# Mutational analysis of a minibinder against bacterial acyl carrier protein

The target is a bacterial acyl carrier protein.

Target sequence: MSLATRSDVEGAVINVANDMVAGWDIELPNGINAETRLMEDLSFESIDVVQFAVAIEQAVDRKGLPFEKLFMKDGEYVDDVELREVSEFLCRELGVH

Starting minibinder sequence: PPSSINMEEAERAYERLVRLAREIMRLMAEIRSGGAESSREARAELIRYVLEFAELLRNEDVREYILELLAARRRERRR

Backbone model:
Amino acid sequence: MSLATRSDVEGAVINVANDMVAGWDIELPNGINAETRLMEDLSFESIDVVQFAVAIEQAVDRKGLPFEKLFMKDGEYVDDVELREVSEFLCRELGVH
Amino acid sequence: PPSSINMEEAERAYERLVRLAREIMRLMAEIRSGGAESSREARAELIRYVLEFAELLRNEDVREYILELLAARRRERRR
């Protein structure tokens, strides 16, 4: 898989999210996009968070990504994340501009 | 090493990961609804749990177990 651009990384994240919720009974009138939130829009539960983390690592071919940085930025709590924020986190960890 | 032992360890670690994720989500909700004092204690606990979560994900047997669960999930959709 080639993740050469920020757009490529965002596409990969959206693809993982689509795969995770395939067949779920959720209403997403605008589909899944960069503004879609994991908790509020996709209704992720604890088991989904675990599987999402691994699915993301599989999609970007990395291990041990510091997911604490995604949800806790420098000691600051975030209560939800958008797929854009997941993508931006990955771009930073992967060195994609 | 026997594969049944590795599977039991991976399954226990997966269950711990799910439990950690549940506690993380509970703490996030508590911080959202709570006052400043509960926020500080909950944030400290949240950081601990997130770090343990990340540590467990470094275990290759755990990752392989979860990847198998993901593959099964995908197979159930396609049949």
């Amino acid at each position: 898989m080639s993740l050469a651009t920020r757009s490529d990384v965002e596409g990969a994240v959206i693809n993982v999210a689509n795969d995770m919720v395939a067949g779920w009974d959720i209403e997403l009138p605008n589909g899944i996009n960069a503004e879609t939130r994991l908790m509020e829009d996709l209704s992720f539960e604890s088991i989904d968070v675990v599987q999402f983390a691994v699915a993301i690592e599989q999609a970007v071919d990395r291990k041990g990504l510091p997911f604490e940085k995604l949800f806790m930025k420098d000691g600051e709590y975030v209560d939800d994340v958008e797929l854009r924020e997941v993508s931006e986190f990955l771009c930073r960890e992967l060195g994609v501009h | 090493p026997p594969s049944s032992i590795n599977m039991e360890e991976a399954e226990r670690a997966y269950e711990r990961l799910v439990r950690l994720a549940r506690e993380i989500m509970r703490l996030m909700a508590e911080i959202r609804s709570g006052g400043a004092e509960s926020s500080r204690e909950a944030r400290a606990e949240l950081i601990r749990y997130v770090l343990e979560f990340a540590e467990l994900l470094r275990n290759e047997d755990v990752r392989e177990y979860i990847l198998e669960l993901l593959a099964a999930r995908r197979r159930e959709r396609r049949r």

All structures and binding changes described here are computed predictions, not laboratory measurements.

1. R74K/R79Q is a better predicted binder than the starting design and becomes the reference for further mutation and comparison. In binder helix 3, K74 keeps the arginine's salt bridge to target D19 but gives up its hydrogen bond to target Q58. Binder position 79 has no steady contact with the target before or after. Elsewhere, binder M28 shifts from target Y77 to V78, and binder Y14 leaves target I47. These changes do not clearly explain the gain, and neither mutation can be credited alone.

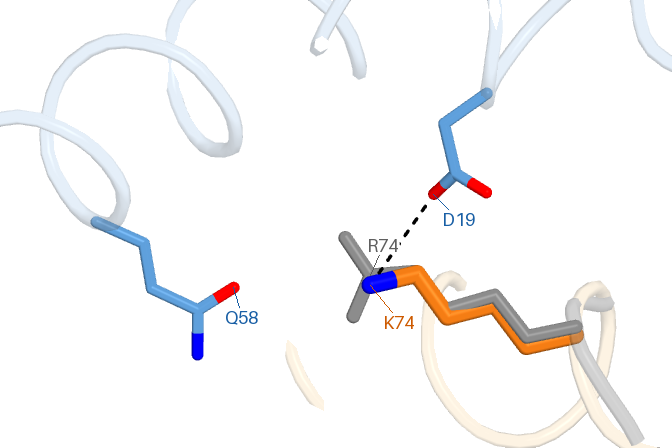
Binder R74K with target D19 and Q58; in the close-ups the old side chain is gray, the new one orange and target residues blue. In every panel, a dashed line is a polar contact in that particular model; a bond that most other predictions lack is treated as absent in the text.

2. I47M/L51R/R58E is expected to reduce affinity, so the reference is unchanged. All three positions lie in binder helix 2. Binder I47 lay against target M72, whereas the methionine only grazes target Y77. R51 loses the leucine's contact with target E68, and E58 stays against target G64. The lost packing may be responsible, as may an added negative charge near an acidic target.

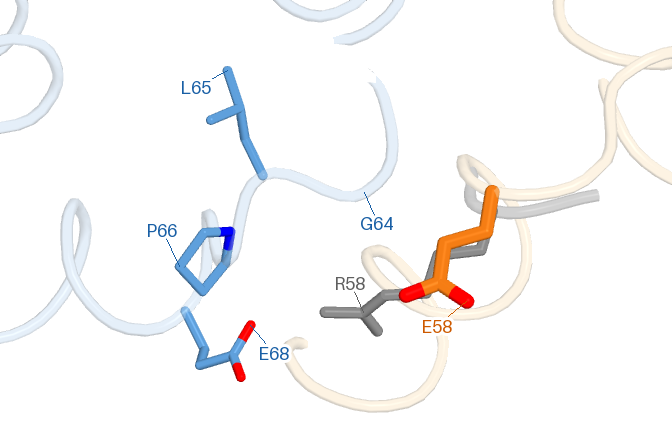
Binder R58E with target G64, L65, P66 and E68.

3. L17F/E60Q ranks far worse and is dropped. The model cannot place this mutant reliably, so its contacts are unknown. In the reference, L17 in binder helix 1 rests on target V50, and E60 in helix 3 forms a salt bridge with target K63. An aromatic ring may crowd the first site, and glutamine removes the charge at the second.

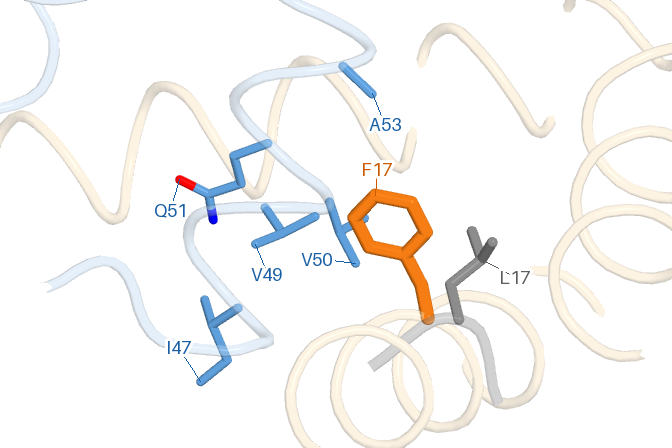
Binder L17F, overlaid on the reference pose, with target I47, V49, V50, Q51 and A53.

4. M28R/L57V is predicted to weaken binding greatly and is not kept. M28, in binder helix 1, lay against target F71, V78, D79 and D80. The arginine touches target Y77 and D79 and hydrogen-bonds to the backbone of V78 and D79, but leaves F71. In helix 2, the shorter V57 no longer reaches target F67, and binder V50 also loses target F71. The new hydrogen bonds apparently cannot replace hydrophobic contact with these phenylalanines.

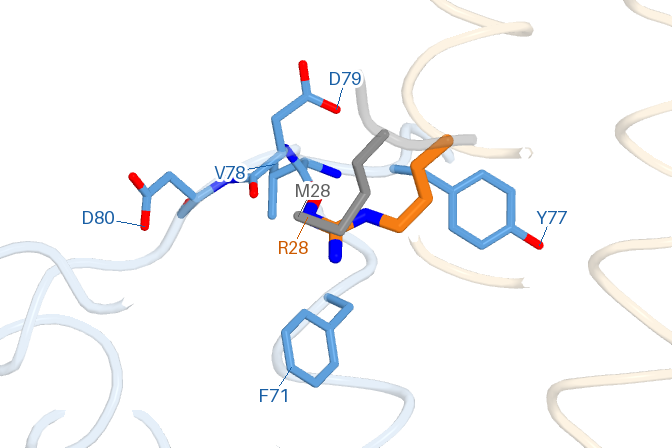
Binder M28R with target F71, Y77, V78, D79 and D80.

5. E60Y is a poorer predicted binder, and the reference stands. The glutamate lay against target K63 and paired with its charge, while the tyrosine makes no lasting contact. Contact with target Y77 also passes from binder I31 to binder I47. This single mutation suggests that a negative charge opposite the target lysine is useful.

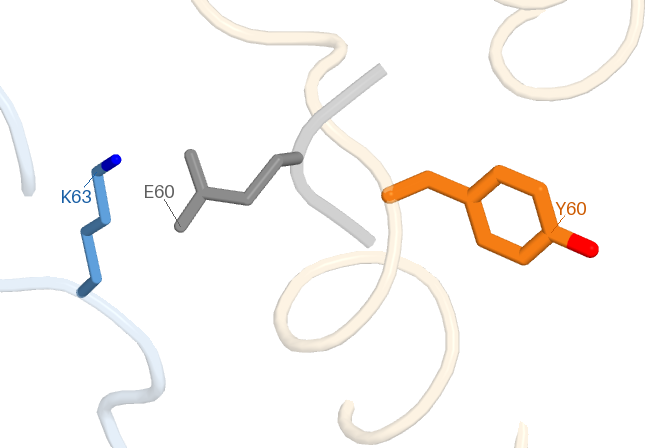
Binder E60Y with target K63.

6. I66T leaves predicted binding about the same and is not adopted. In binder helix 3, threonine meets target Q51 and V54 just as isoleucine did, and binder I47 gains contact with target Y77. Both side chains branch at the beta carbon, so a similar shape may compensate for threonine's smaller size and greater polarity.

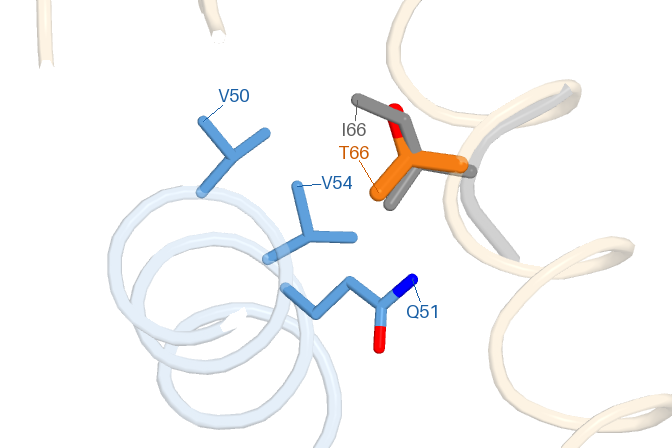
Binder I66T with target V50, Q51 and V54.

7. I66L is expected to reduce affinity sharply and is discarded. The leucine keeps contact with target V54 but moves from Q51 to V50. Binder L70 also loses target Q51, although binder R73 now rests against it and binder R32 gains a hydrogen bond to the backbone of target D79. Leucine matches isoleucine in size but branches farther from the backbone, which points to shape as the constraint here.

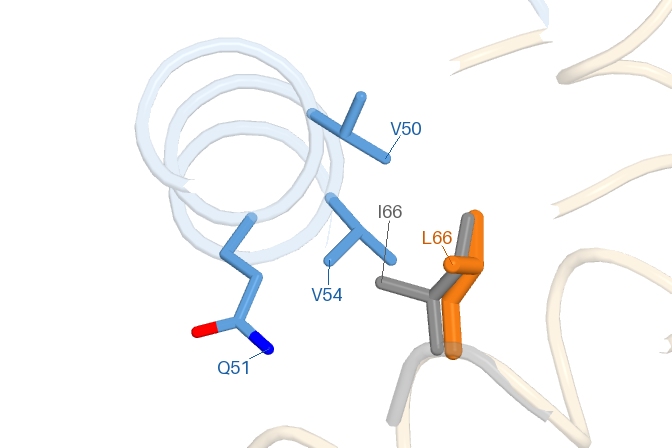
Binder I66L with target V50, Q51 and V54.

8. R22Y/L69M/L70A ranks about level with the reference, which is retained. Binder positions 22 and 69 only brush target S46 and Q51, respectively, with either side chain. In helix 3, A70 keeps target Q51 but loses the leucine's contacts with V54 and A55. Binder I66 gains target V50 and binder Y14 gains target I47, which may offset that loss. A large side chain at binder position 70 seems dispensable in this combination.

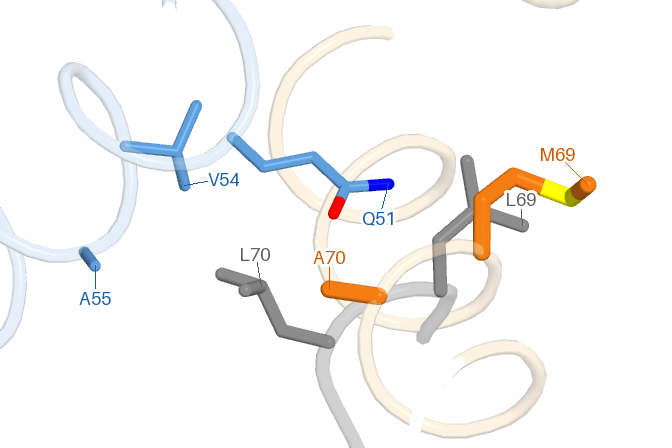
Binder L70A and L69M with target Q51, V54 and A55.

9. L51M/R73N is predicted to weaken binding and is set aside. Binder M51 retains the leucine's contact with target E68. In helix 3, R73 formed a salt bridge with target D48 and hydrogen bonds to target Q51 and the M20 backbone; the short, neutral asparagine keeps none of these. The salt bridge from binder K74 to target D19 also disappears. R73N is the likelier cause, though it is not tested alone.

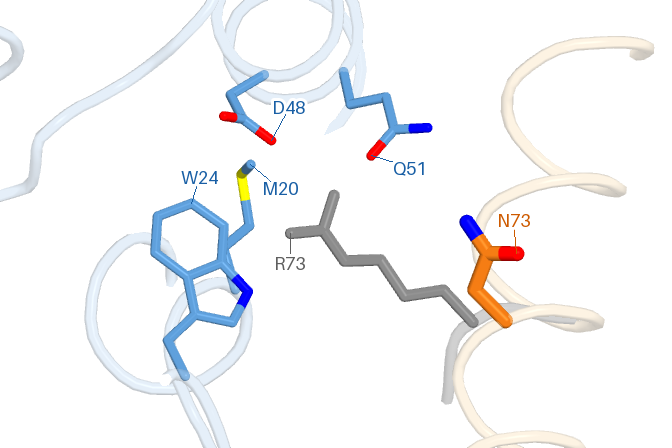
Binder R73N with target M20, W24, D48 and Q51.

10. R22K/R58L is a much poorer predicted binder and is not carried forward. No dependable binding arrangement emerges for it. In the reference, binder R22 is marginal to the interface near target S46, and binder R58 lies against G64 in a target loop. R58L is the more drastic chemical change and removes a positive charge, but the known contacts do not explain so large a drop.

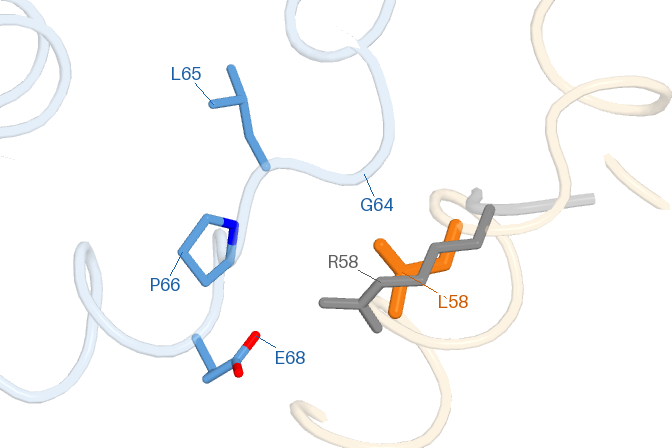
Binder R58L, overlaid on the reference pose, with target G64, L65, P66 and E68.

11. L17F/V50P/L67N ranks far worse, leaving the reference in place. Its position on the target is too uncertain to read contacts from. The mutations alter a hydrophobic contact in each binder helix: L17 with target V50, binder V50 with target E68 and F71, and L67 with target V54 and Q58. Proline may also distort helix 2. L17F is shared with mutant 3, making it a suspect without isolating it.

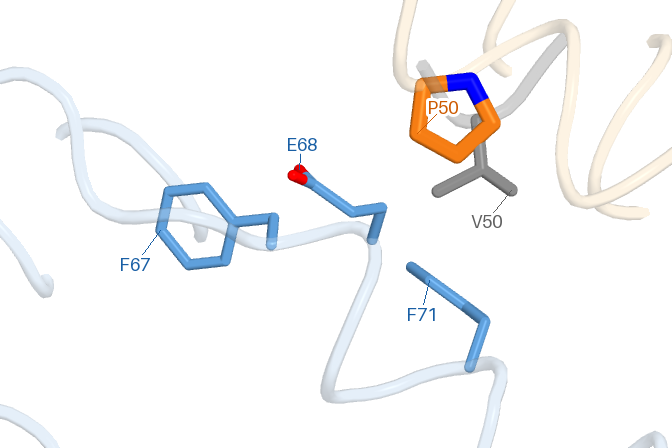
Binder V50P, overlaid on the reference pose, with target F67, E68 and F71.

12. L51K is expected to enhance affinity and joins R74K/R79Q in the new reference. Like the leucine, the lysine lies against target E68. Nearby, binder L46 and I47 gain contact with target F71, and binder R32 hydrogen-bonds to the backbone of target D79. Lysine may combine aliphatic packing with attraction to the glutamate, although no salt bridge is seen. Charge alone may not suffice, since the arginine in mutant 2 lost this contact.

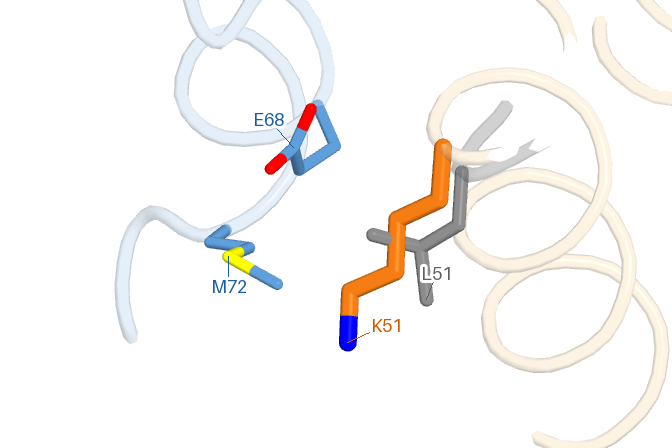
Binder L51K with target E68 and M72.

13. E60D makes no appreciable difference to predicted affinity, and the reference keeps E60. The shorter aspartate preserves the salt bridge with target K63 but no longer lies against that side chain, and binder L70 loses target A55. Together with E60Y, this suggests that charge matters more than length at this position.

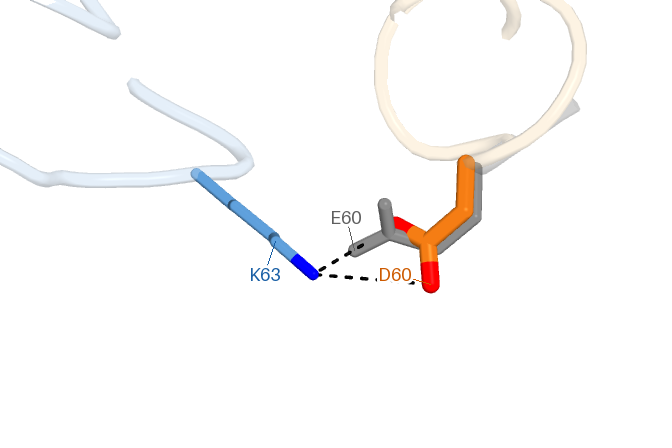
Binder E60D with target K63.

14. I66M/L67M/L70F is predicted to weaken binding substantially and is dropped. In binder helix 3, M66 keeps target V54 but loses V50 and Q51, while M67 keeps target Q58 but loses V54. F70 leaves target A55 and spreads across V50, Q51 and V54. Farther along, binder R77 loses its salt bridge to target D19 and its hydrogen bonds to the backbone of target D19 and A22. The altered packing may displace the end of the helix.

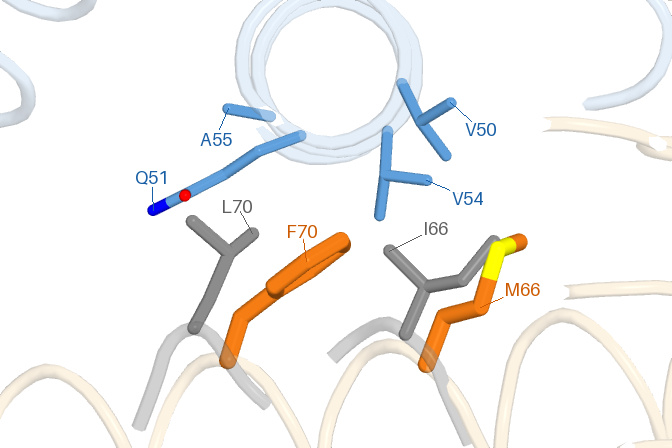
Binder L70F and I66M with target V50, Q51, V54 and A55.

15. I66V is a comparable predicted binder and does not replace the reference. Valine preserves the isoleucine's contacts with target V50, Q51 and V54. Its tolerance, like that of threonine and in contrast to leucine, supports a preference for beta-branching at binder position 66.

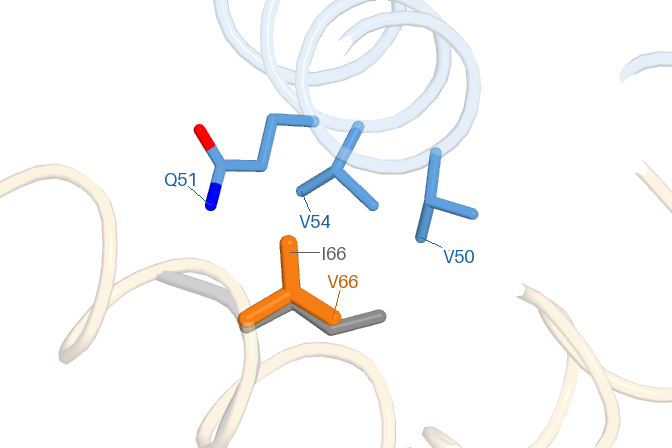
Binder I66V with target V50, Q51 and V54.

16. V50F/A54N/E60D is predicted to strengthen binding, and all three mutations enter the reference. In binder helix 2, F50 retains the valine's contacts with target F67, E68 and F71 and extends to Y77. N54 hydrogen-bonds to target E68, which the alanine only skimmed, and D60 maintains the salt bridge with target K63. Binder R43 gains a salt bridge with target E76 and contact with Y77, and binder Y14 hydrogen-bonds to target Q51, while binder M28 and R32 lose some contacts. Because E60D alone was neutral, the gain probably comes from fuller aromatic packing, the N54 hydrogen bond, or both.

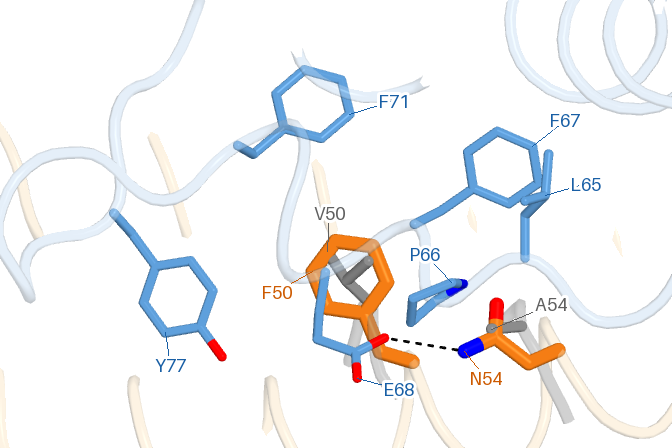
Binder V50F and A54N with target L65, P66, F67, E68, F71 and Y77.

17. R22Y/I66F/L69T ranks far worse and is not kept. The model does not settle on a reliable complex. Binder R22 and L69 were peripheral, and both positions tolerated substitution in mutant 8, whereas I66 sat against target Q51 and V54. A bulky ring at a site that seems to prefer beta-branching is the most plausible cause, though I66F is not isolated.

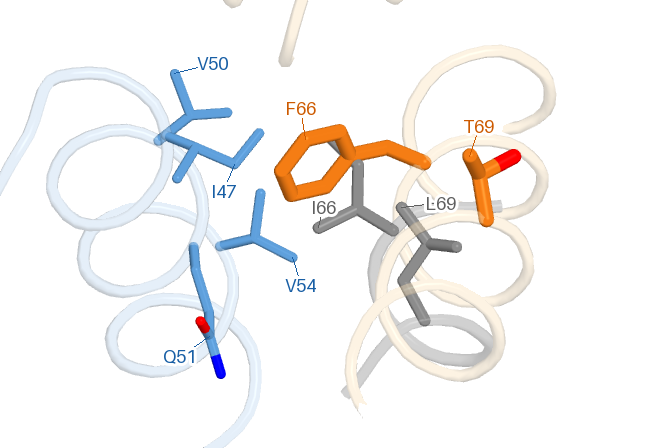
Binder I66F and L69T with target I47, V50, Q51 and V54.

The best design is mutant 16, which carries V50F/L51K/A54N/E60D/R74K/R79Q and is a far better predicted binder than the starting design. Its interface is modelled with confidence.

Final sequence: PPSSINMEEAERAYERLVRLAREIMRLMAEIRSGGAESSREARAELIRYFKEFNELLRNDDVREYILELLAARKRERRQ

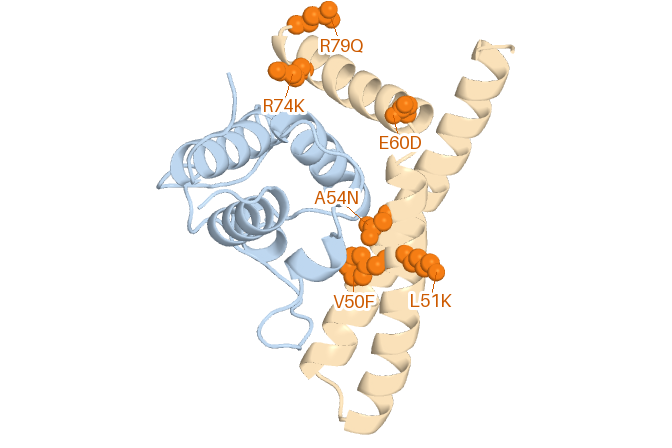
The final complex, with the target pale blue, the binder pale orange and side chains that differ from the start shown as orange spheres.

The predictions favor a binder that covers two largely hydrophobic areas of this target. On the helix bearing target V50 and V54, binder Y14, L17, F53, L57, I66 and L67 supply the packing. Position 66 does best with a beta-branched residue: isoleucine, valine or threonine. Over target F67, F71 and Y77, the favored design places an aromatic F50, flanked by hydrophobic M28, I31, L46 and L57.

Around these areas, the predictions favor complementary charges and hydrogen bonds. Binder K51 and N54 are the preferred residues beside target E68, and binder position 60 suits either acidic residue opposite target K63. Binder R73 pairs with target D48 and Q51, K74 with target D19, R32 with target D79, R43 with target E76, and R63 with target E57, although the last three pairs are not probed by mutation.

The clearest mutations to avoid are I66L and E60Y, each predicted to weaken binding on its own. Evidence from combined mutants also argues, less firmly, against phenylalanine at binder positions 17, 66 or 70, proline at 50, arginine at 28, shorter side chains at 57 or 73, and replacement of R58.